Scientist: The surface this binder covers is a mostly helical patch, with a few loops, on Mini-ribonuclease 3 from Bacillota.

The target is: MTTHDIIHAAFPDAAPRDARQLPALTLAYIGDTVYDLYVRTYLLHTLSGNAHALHMAAAKRVCAAGQAAAYRRIEPLLSEEEQAAFRRGRNAHSGTVPKNAQLSDYRIATGVEALVGFLYWTGQDARLSELMQTALECGDNGEKA

The starting 92-residue minibinder is: SRFERLERLYREAVAPMEAFARELAERYARTGDEQYFRAEMKASRMIEYGSSGFNAFYARYRAGELTEEDGDLLEESIEFARRYYDRLRAIY

Modelled complex:
């Protein structure tokens, strides 16, 4: 039984939805929360600072720059299907595109969230945990100067 | 005092992001454009993290346990929040 199956069982009247039919930004929507859950769980197990330090460490990792840095660590490990899920999120239409480097991190972060949402929605819990371990164990917040 | 200065700086850093989050929600309501829904979610998440950090700082202050390191961490989180707001505002 997957994490998704357990949660879905709380809403038995809701019809199942195929991940391939969900828009990329919808997958990023749920992937944002799943990513945050992994980050908070990881920090509670690995960081011995006070609560303020834990919250700051989490913010650095879930921001766009932090997620872009995490992507660079996991990118070489991704399967073709996983790369496709990432690209759909990164390339999703979001209106007018500013021309600065900050937008690049934002789009990469959306791709990461879409990938995480995809793995979560399709019940690939072991694979998601494997990638998140690589994404988070560096300890580097990834924020650009 | 250091606490009074940091409390003021924290409120100053958060208020613009709270106002911007409300503006993004209004843009979404008006346009239905998903970019504003996502931007509002991101801003709200960072406000939550900042609020939680400040509440932990305040709790230590009330307990008489506040250290120089606690102040240093809050200063860092205030600057991070300001930079985050500037980046998000520049996109939207």
């Amino acid at each position: 039984m997957t994490t998704h199956d357990i949660i879905h069982a709380a809403f038995p009247d809701a019809a199942p939805r195929d991940a391939r039919q969900l828009p990329a930004l919808t997958l990023a929507y749920i992937g944002d929360t799943v990513y945050d859950l992994y980050v908070r769980t990881y920090l509670l197990h690995t960081l011995s600072g006070n609560a303020h330090a834990l919250h700051m460490a989490a913010a650095k990792r879930v921001c766009a720059a932090g997620q872009a840095a995490a992507y660079r660590r996991i990118e070489p490990l991704l399967s073709e299907e996983e790369q496709a899920a990432f690209r759909r999120g990164r390339n999703a239409h979001s209106g007018t595109v500013p021309k600065n480097a900050q937008l690049s991190d934002y789009r990469i972060a959306t791709g990461v969230e879409a990938l995480v949402g995809f793995l979560y929605w399709t019940g690939q819990d072991a694979r998601l945990s494997e990638l998140m371990q690589t994404a988070l164990e560096c300890g580097d917040n990834g924020e650009k100067a | 005092s250091r606490f009074e200065r940091l409390e003021r700086l924290y409120r100053e850093a958060v208020a613009p992001m709270e106002a911007f989050a409300r503006e993004l929600a209004e843009r979404y309501a008006r346009t239905g454009d998903e970019q504003y829904f996502r931007a509002e979610m991101k801003a709200s998440r960072m406000i939550e993290y900042g609020s939680s950090g400040f509440n932990a700082f305040y709790a230590r202050y009330r307990a008489g346990e506040l250290t120089e390191e606690d102040g240093d961490l809050l200063e860092e989180s205030i600057e991070f929040a300001r930079r985050y707001y500037d980046r998000l505002r520049a996109i939207y």

How should I read each mutant's verdict?

Colleague: Structures and verdicts alike are computed predictions, not laboratory measurements. Every substitution is in the binder, and each mutant is compared with the template, the best design so far.

Scientist: Does Y49->H, in helix 2, improve the fit to the target?

Colleague: No, predicted binding worsens. Neither the start nor this mutant has a reliable placement, so contacts can't explain why.

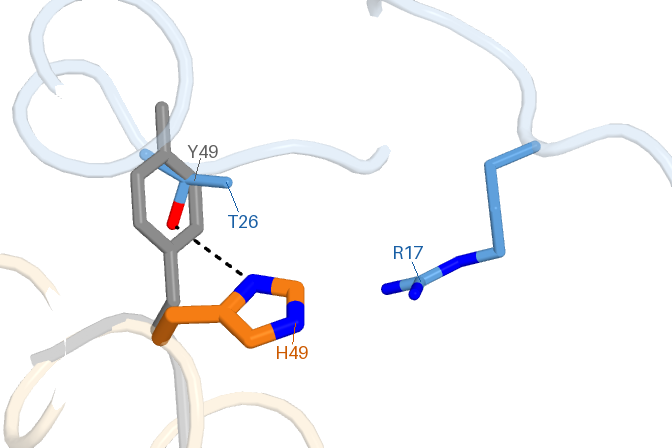
Y49->H near target R17 and T26, with the old binder overlaid on the new pose, the old side chain gray, the new orange and target residues blue. Only one of the repeated predictions is pictured each time, with dashes for its possible hydrogen bonds; the text goes by what most predictions agree on, which may be fewer bonds.

Scientist: Should R87->N, in helix 3, be avoided?

Colleague: No, it boosts predicted binding, and this mutant becomes the template. The binder now has a credible placement, with N87 resting against target Q102 and hydrogen-bonding to the backbone of target A145. A short, neutral amide may fit there better than a long, charged arginine.

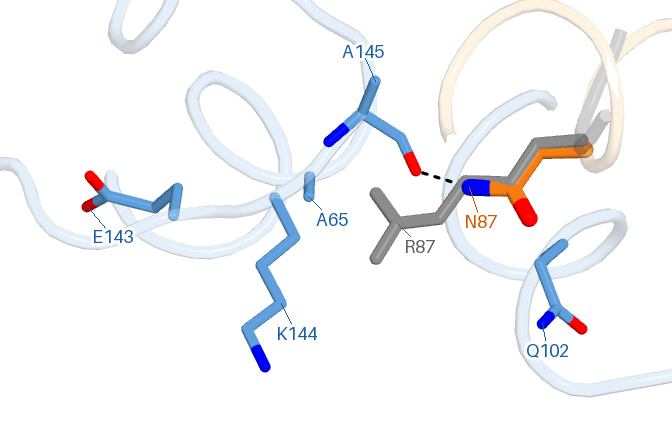
R87->N with target Q102, K144 and A145.

Scientist: Would Y49->E be worth keeping?

Colleague: No, predicted binding declines sharply. The template's tyrosine hydrogen-bonds to target D36 and R40 and lies against target R40, H55, A58, A59 and V62. With glutamate, the placement becomes uncertain, plausibly because the ring is gone and a negative charge approaches target D36.

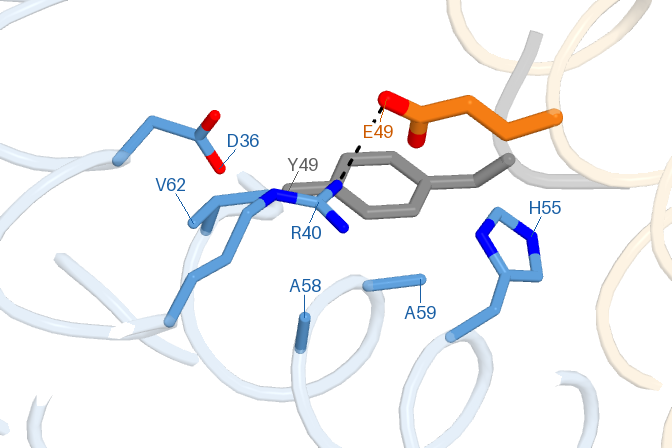
Y49->E with target D36, R40, H55 and V62.

Scientist: Can you tell me how binding shifts, if at all, with G53->Q in helix 2?

Colleague: It shifts far downward in the prediction. Glycine only grazes target H52 and H55, and the glutamine mutant can't be placed reliably. There may be little room for a side chain.

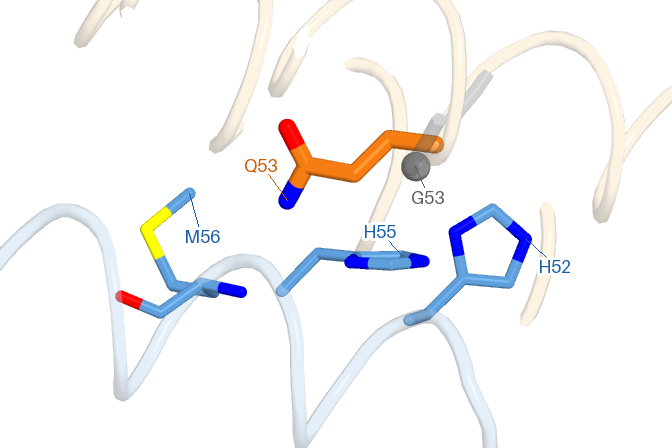
G53->Q with target H52, H55 and M56.

Scientist: Is binding lower or higher after A56->D in helix 2 together with L74->M in helix 3?

Colleague: Higher, as modelled, so both enter the template. Aspartate keeps alanine's packing with target A51 and H52 and adds a hydrogen bond to that histidine's backbone. Methionine, like leucine, touches target H52. The new bond may help, but neither substitution is tested alone.

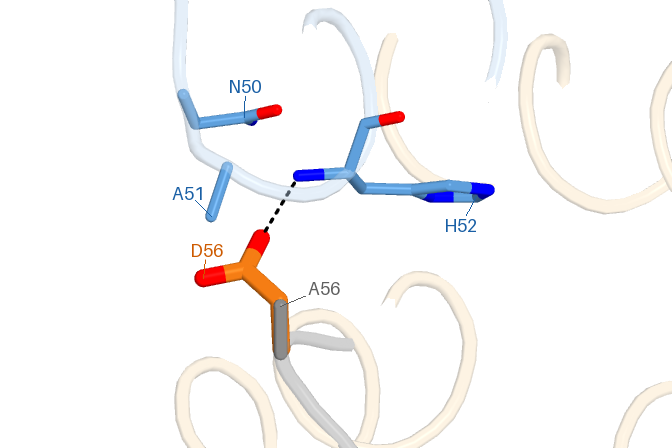
A56->D with target N50, A51 and H52.

Scientist: How would binding shift if the binder then took on D56->M?

Colleague: It is expected to weaken. Methionine still meets target A51 but loses the packing and backbone hydrogen bond with target H52, suggesting that this spot prefers a good hydrogen-bond acceptor. A new bond from binder Q35 to target S94 doesn't compensate.

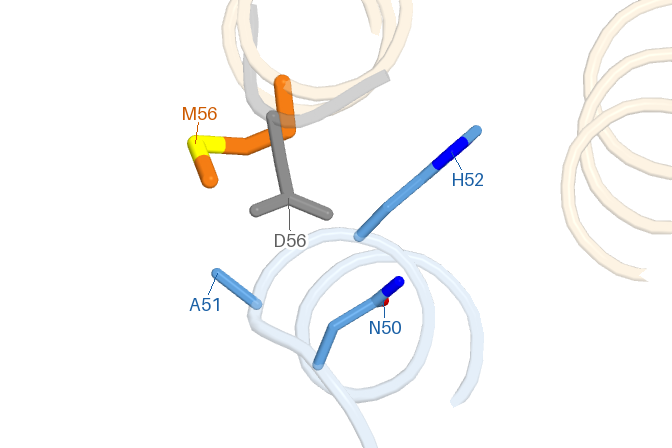
D56->M with target N50, A51 and H52.

Scientist: Do L73->A and M74->Y together improve complementarity along helix 3?

Colleague: No, predicted binding worsens greatly. Leucine covers target H52, A53 and M56, whereas alanine just brushes H52; tyrosine keeps methionine's contact with that histidine. Binder F80 and N87 gain contacts with target A145, but binder Y49 leaves target H55, and binder D56 and D70 lose hydrogen bonds to target H52 and N50, respectively. Either substitution could be responsible.

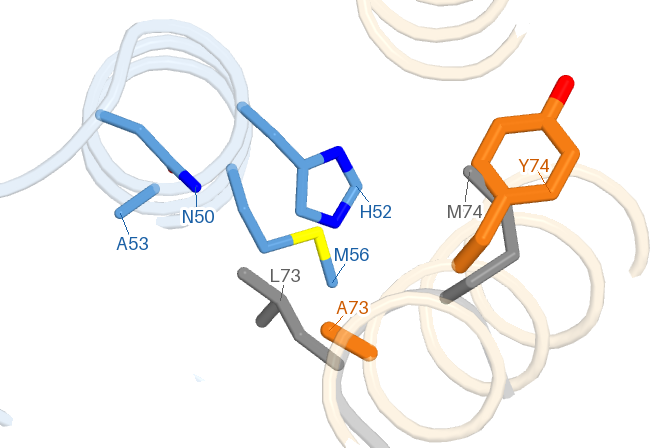
L73->A and M74->Y with target N50, H52, A53 and M56.

Scientist: Should Q35->L, in helix 2, be avoided?

Colleague: Not necessarily; predicted binding is about the same, and the template stays. Leucine settles against target L25 and H93, which glutamine hardly reaches, but extra nonpolar contact here apparently buys little.

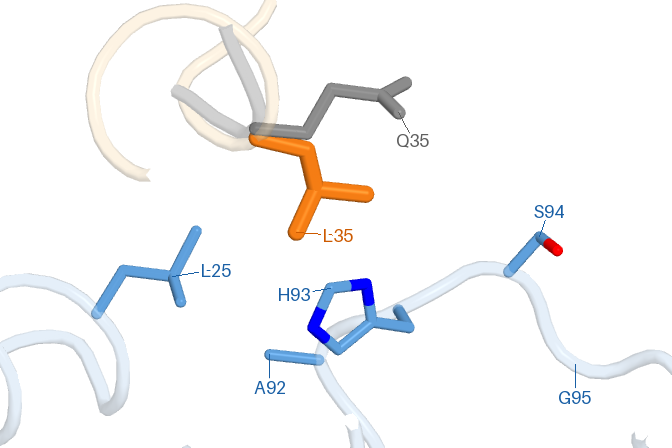
Q35->L with target L25 and H93.

Scientist: If F80->T were adopted in helix 3, would it be worth keeping?

Colleague: No, predicted binding falls steeply. Phenylalanine spans target M56, A59, K60 and C63, while threonine only skims M56. Binder M46 also loses target A59. New polar contacts from binder K42, E48 and Y84 don't seem to replace the broad ring.

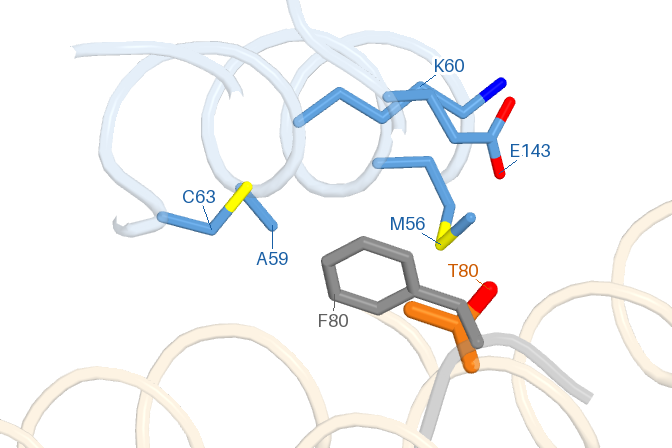
F80->T with target M56, A59, K60 and C63.

Scientist: How does binding shift, if at all, with Y49->N?

Colleague: Downward, in the prediction. Asparagine retains a hydrogen bond to target R40 but gives up the bond to target D36 and the ring's packing, and binder M46 parts from target A59. A small polar group seems to do only part of tyrosine's job.

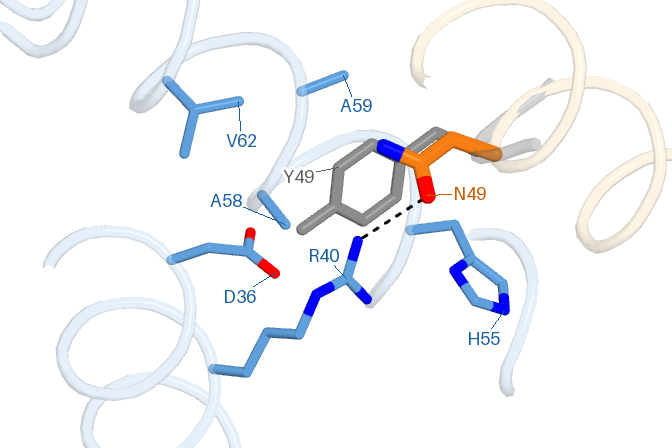
Y49->N with target D36, R40 and A59.

Scientist: Is binding lower or higher after S77->F, in helix 3?

Colleague: Much lower, as computed. Serine's hydrogen bond to target H52 gives way to packing against target M56. Binder L73 loses its own contact with that methionine, so the ring may crowd its neighbor, although the backbone of binder M74 gains a bond to target H52.

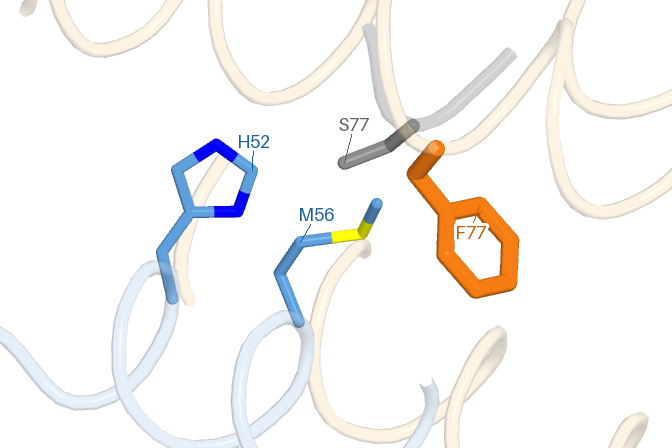
S77->F with target H52 and M56.

Scientist: How would binding shift with R38->L in helix 2 plus L73->F?

Colleague: It is predicted to weaken greatly. Arginine packs against and hydrogen-bonds to target T110 and forms a salt bridge with target E113; leucine meets only target A28. Phenylalanine keeps target A53 but loses H52 and M56. Also gone are binder K42's salt bridge to target D32 and binder D56's bond to target H52. The substitutions' effects can't be separated.

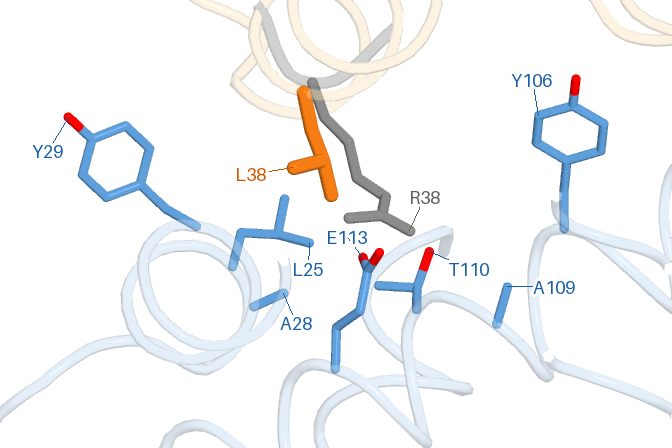
R38->L with target A28, T110 and E113.

Scientist: Does R38->S with G53->A improve the fit?

Colleague: No, modelled binding is far worse, and the placement becomes unreliable. Serine probably can't match arginine's reach to target T110 and E113, and alanine may crowd target H52 and H55, but neither cause is isolated.

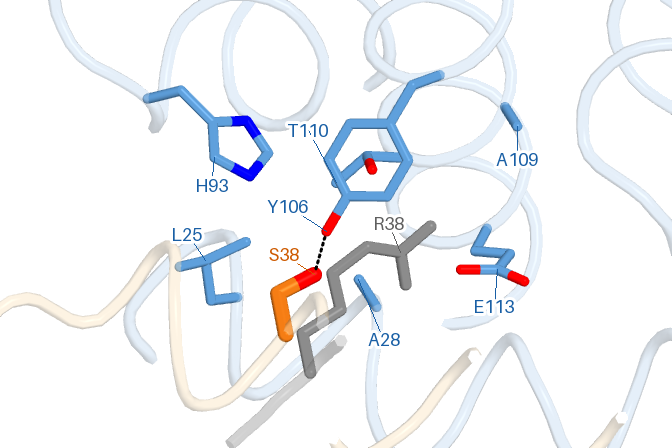
R38->S with target T110 and E113.

Scientist: Should M74->N be avoided?

Colleague: Yes, predicted binding drops sharply. Asparagine still touches target H52, as methionine does, but binder D56 loses its bond to that residue's backbone. A nonpolar side chain may support this corner better, though the contacts hardly explain so large a drop.

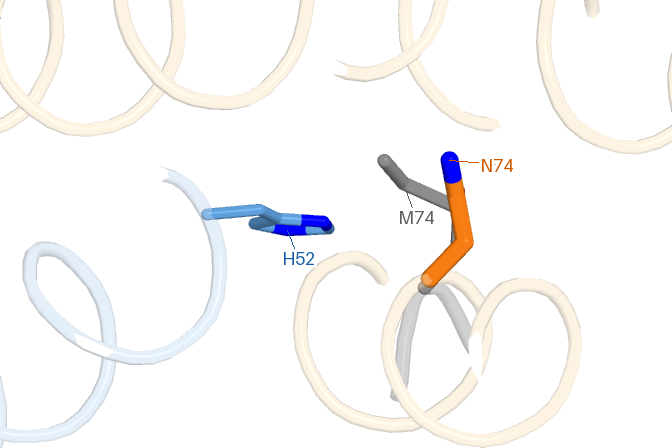
M74->N with target H52.

Scientist: Would F80->Y be worth keeping?

Colleague: No, predicted binding declines greatly. Tyrosine preserves the packing with target M56, A59, K60 and C63 and even hydrogen-bonds to the A59 backbone. The contacts don't explain the loss; perhaps burying the hydroxyl costs more than its bond repays.

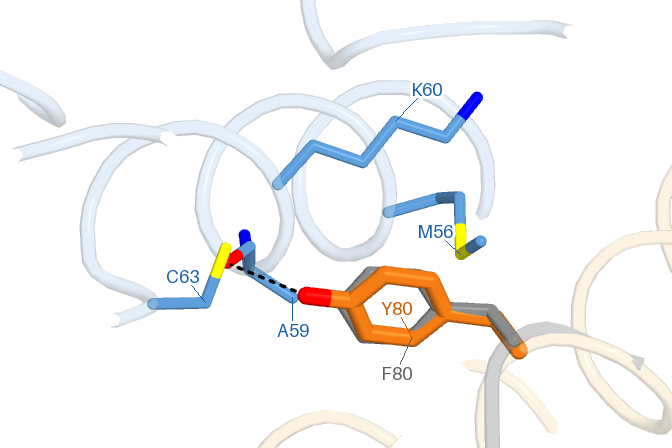
F80->Y with target M56, A59, K60 and C63.

Scientist: Can you say how binding shifts with R45->L, in helix 2?

Colleague: The predicted shift is downward. Arginine forms salt bridges with target D32 and D36, while leucine scarcely reaches them or target V62. Pairing with those acids apparently outweighs arginine's closeness to the positive target R40.

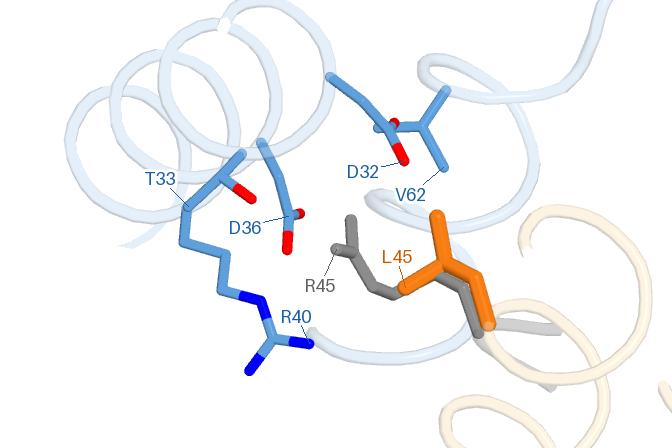
R45->L with target D32, D36 and R40.

Scientist: Is binding lower or higher after Q35->N?

Colleague: Higher, by prediction, and the template takes it. Where glutamine grazes target L25 and H93, asparagine packs against H93 and hydrogen-bonds to it. Binder K42 also gains a bond to the backbone of target V62. Since leucine's packing is neutral, a well-placed polar group probably makes the difference.

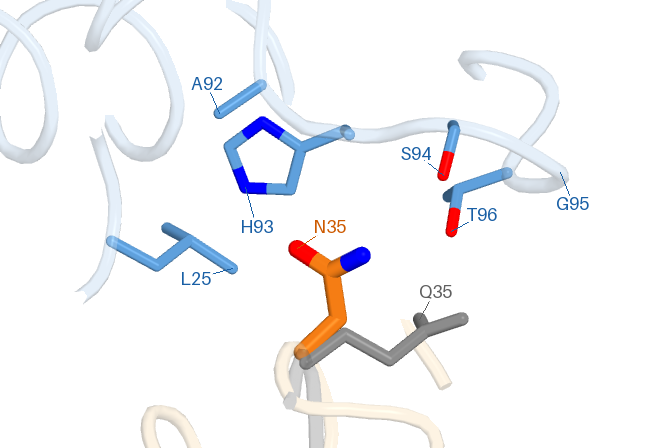
Q35->N with target L25 and H93.

Scientist: How would binding shift if helix 2 took on M46->W?

Colleague: It is expected to weaken. Methionine lies along target A59, V62 and C63; tryptophan keeps only A59, and binder K42 loses its bond to target V62. A flexible chain may follow this surface better than a bulky ring.

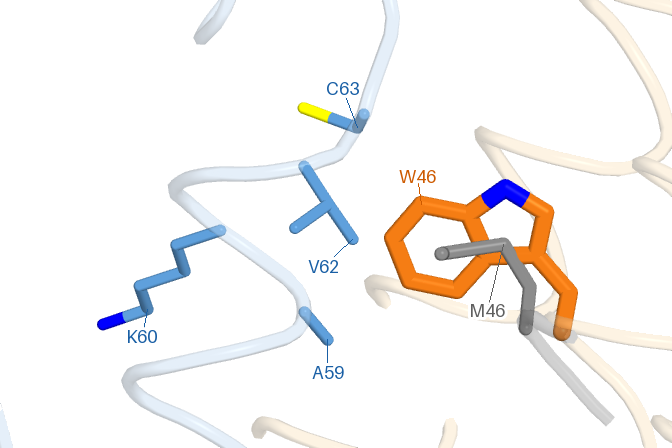
M46->W with target A59, V62 and C63.

Scientist: Does Y92->F, in the binder's terminal loop, improve complementarity?

Colleague: Yes, predicted binding improves, and it joins the template. The ring stays against target Y106 without tyrosine's hydrogen bond, while binder R83 gains contact with target A145, and binder A90 with target Q102. Removing the hydroxyl may let this end settle closer.

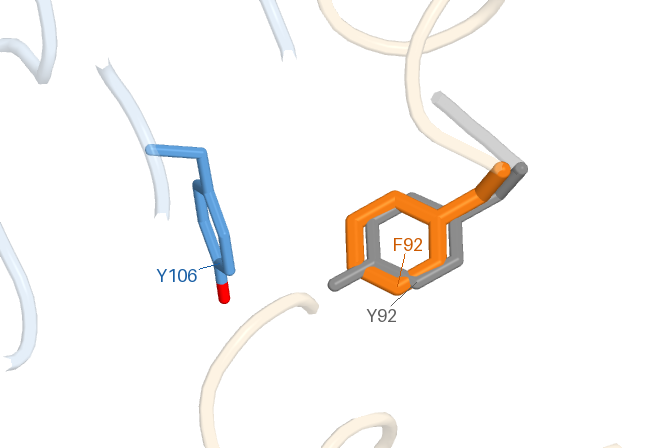
Y92->F with target Y106.

Scientist: Which design ranks best overall?

Colleague: The one carrying Q35->N, A56->D, L74->M, R87->N and Y92->F. Its predicted binding is far better than the start's, and its interface is modelled with confidence.

Its sequence is: SRFERLERLYREAVAPMEAFARELAERYARTGDENYFRAEMKASRMIEYGSSGFNDFYARYRAGELTEEDGDLMEESIEFARRYYDNLRAIF

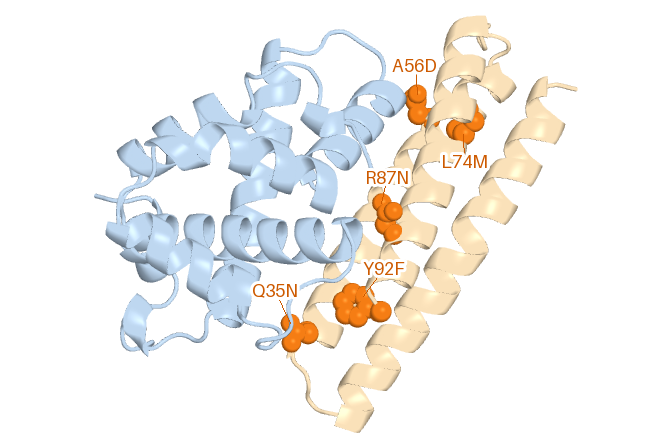
The final complex, with the target pale blue, the binder pale orange and side chains that differ from the start as orange spheres.

Scientist: So what does this target want from a binder?

Colleague: On binder helix 2, the predictions favor positive R38, K42 and R45 facing the target's acidic D32, D36 and E113. They also favor binder Y49 for both ring and hydroxyl, and flexible M46. On binder helix 3, they favor phenylalanine at 80, across target M56, A59, K60 and C63.

Around target H52, they prefer a binder with glycine at 53, hydrogen-bonding D56 and S77, and nonpolar L73 and M74. Toward the edges, they prefer short amides at binder 35 and 87 and a plain aromatic ring at 92.

They disfavor added bulk at binder 46, 53 or 77, losing the ring at 49 or 80, nonpolar replacements at 45 or 56, and added polarity at 74 or 80.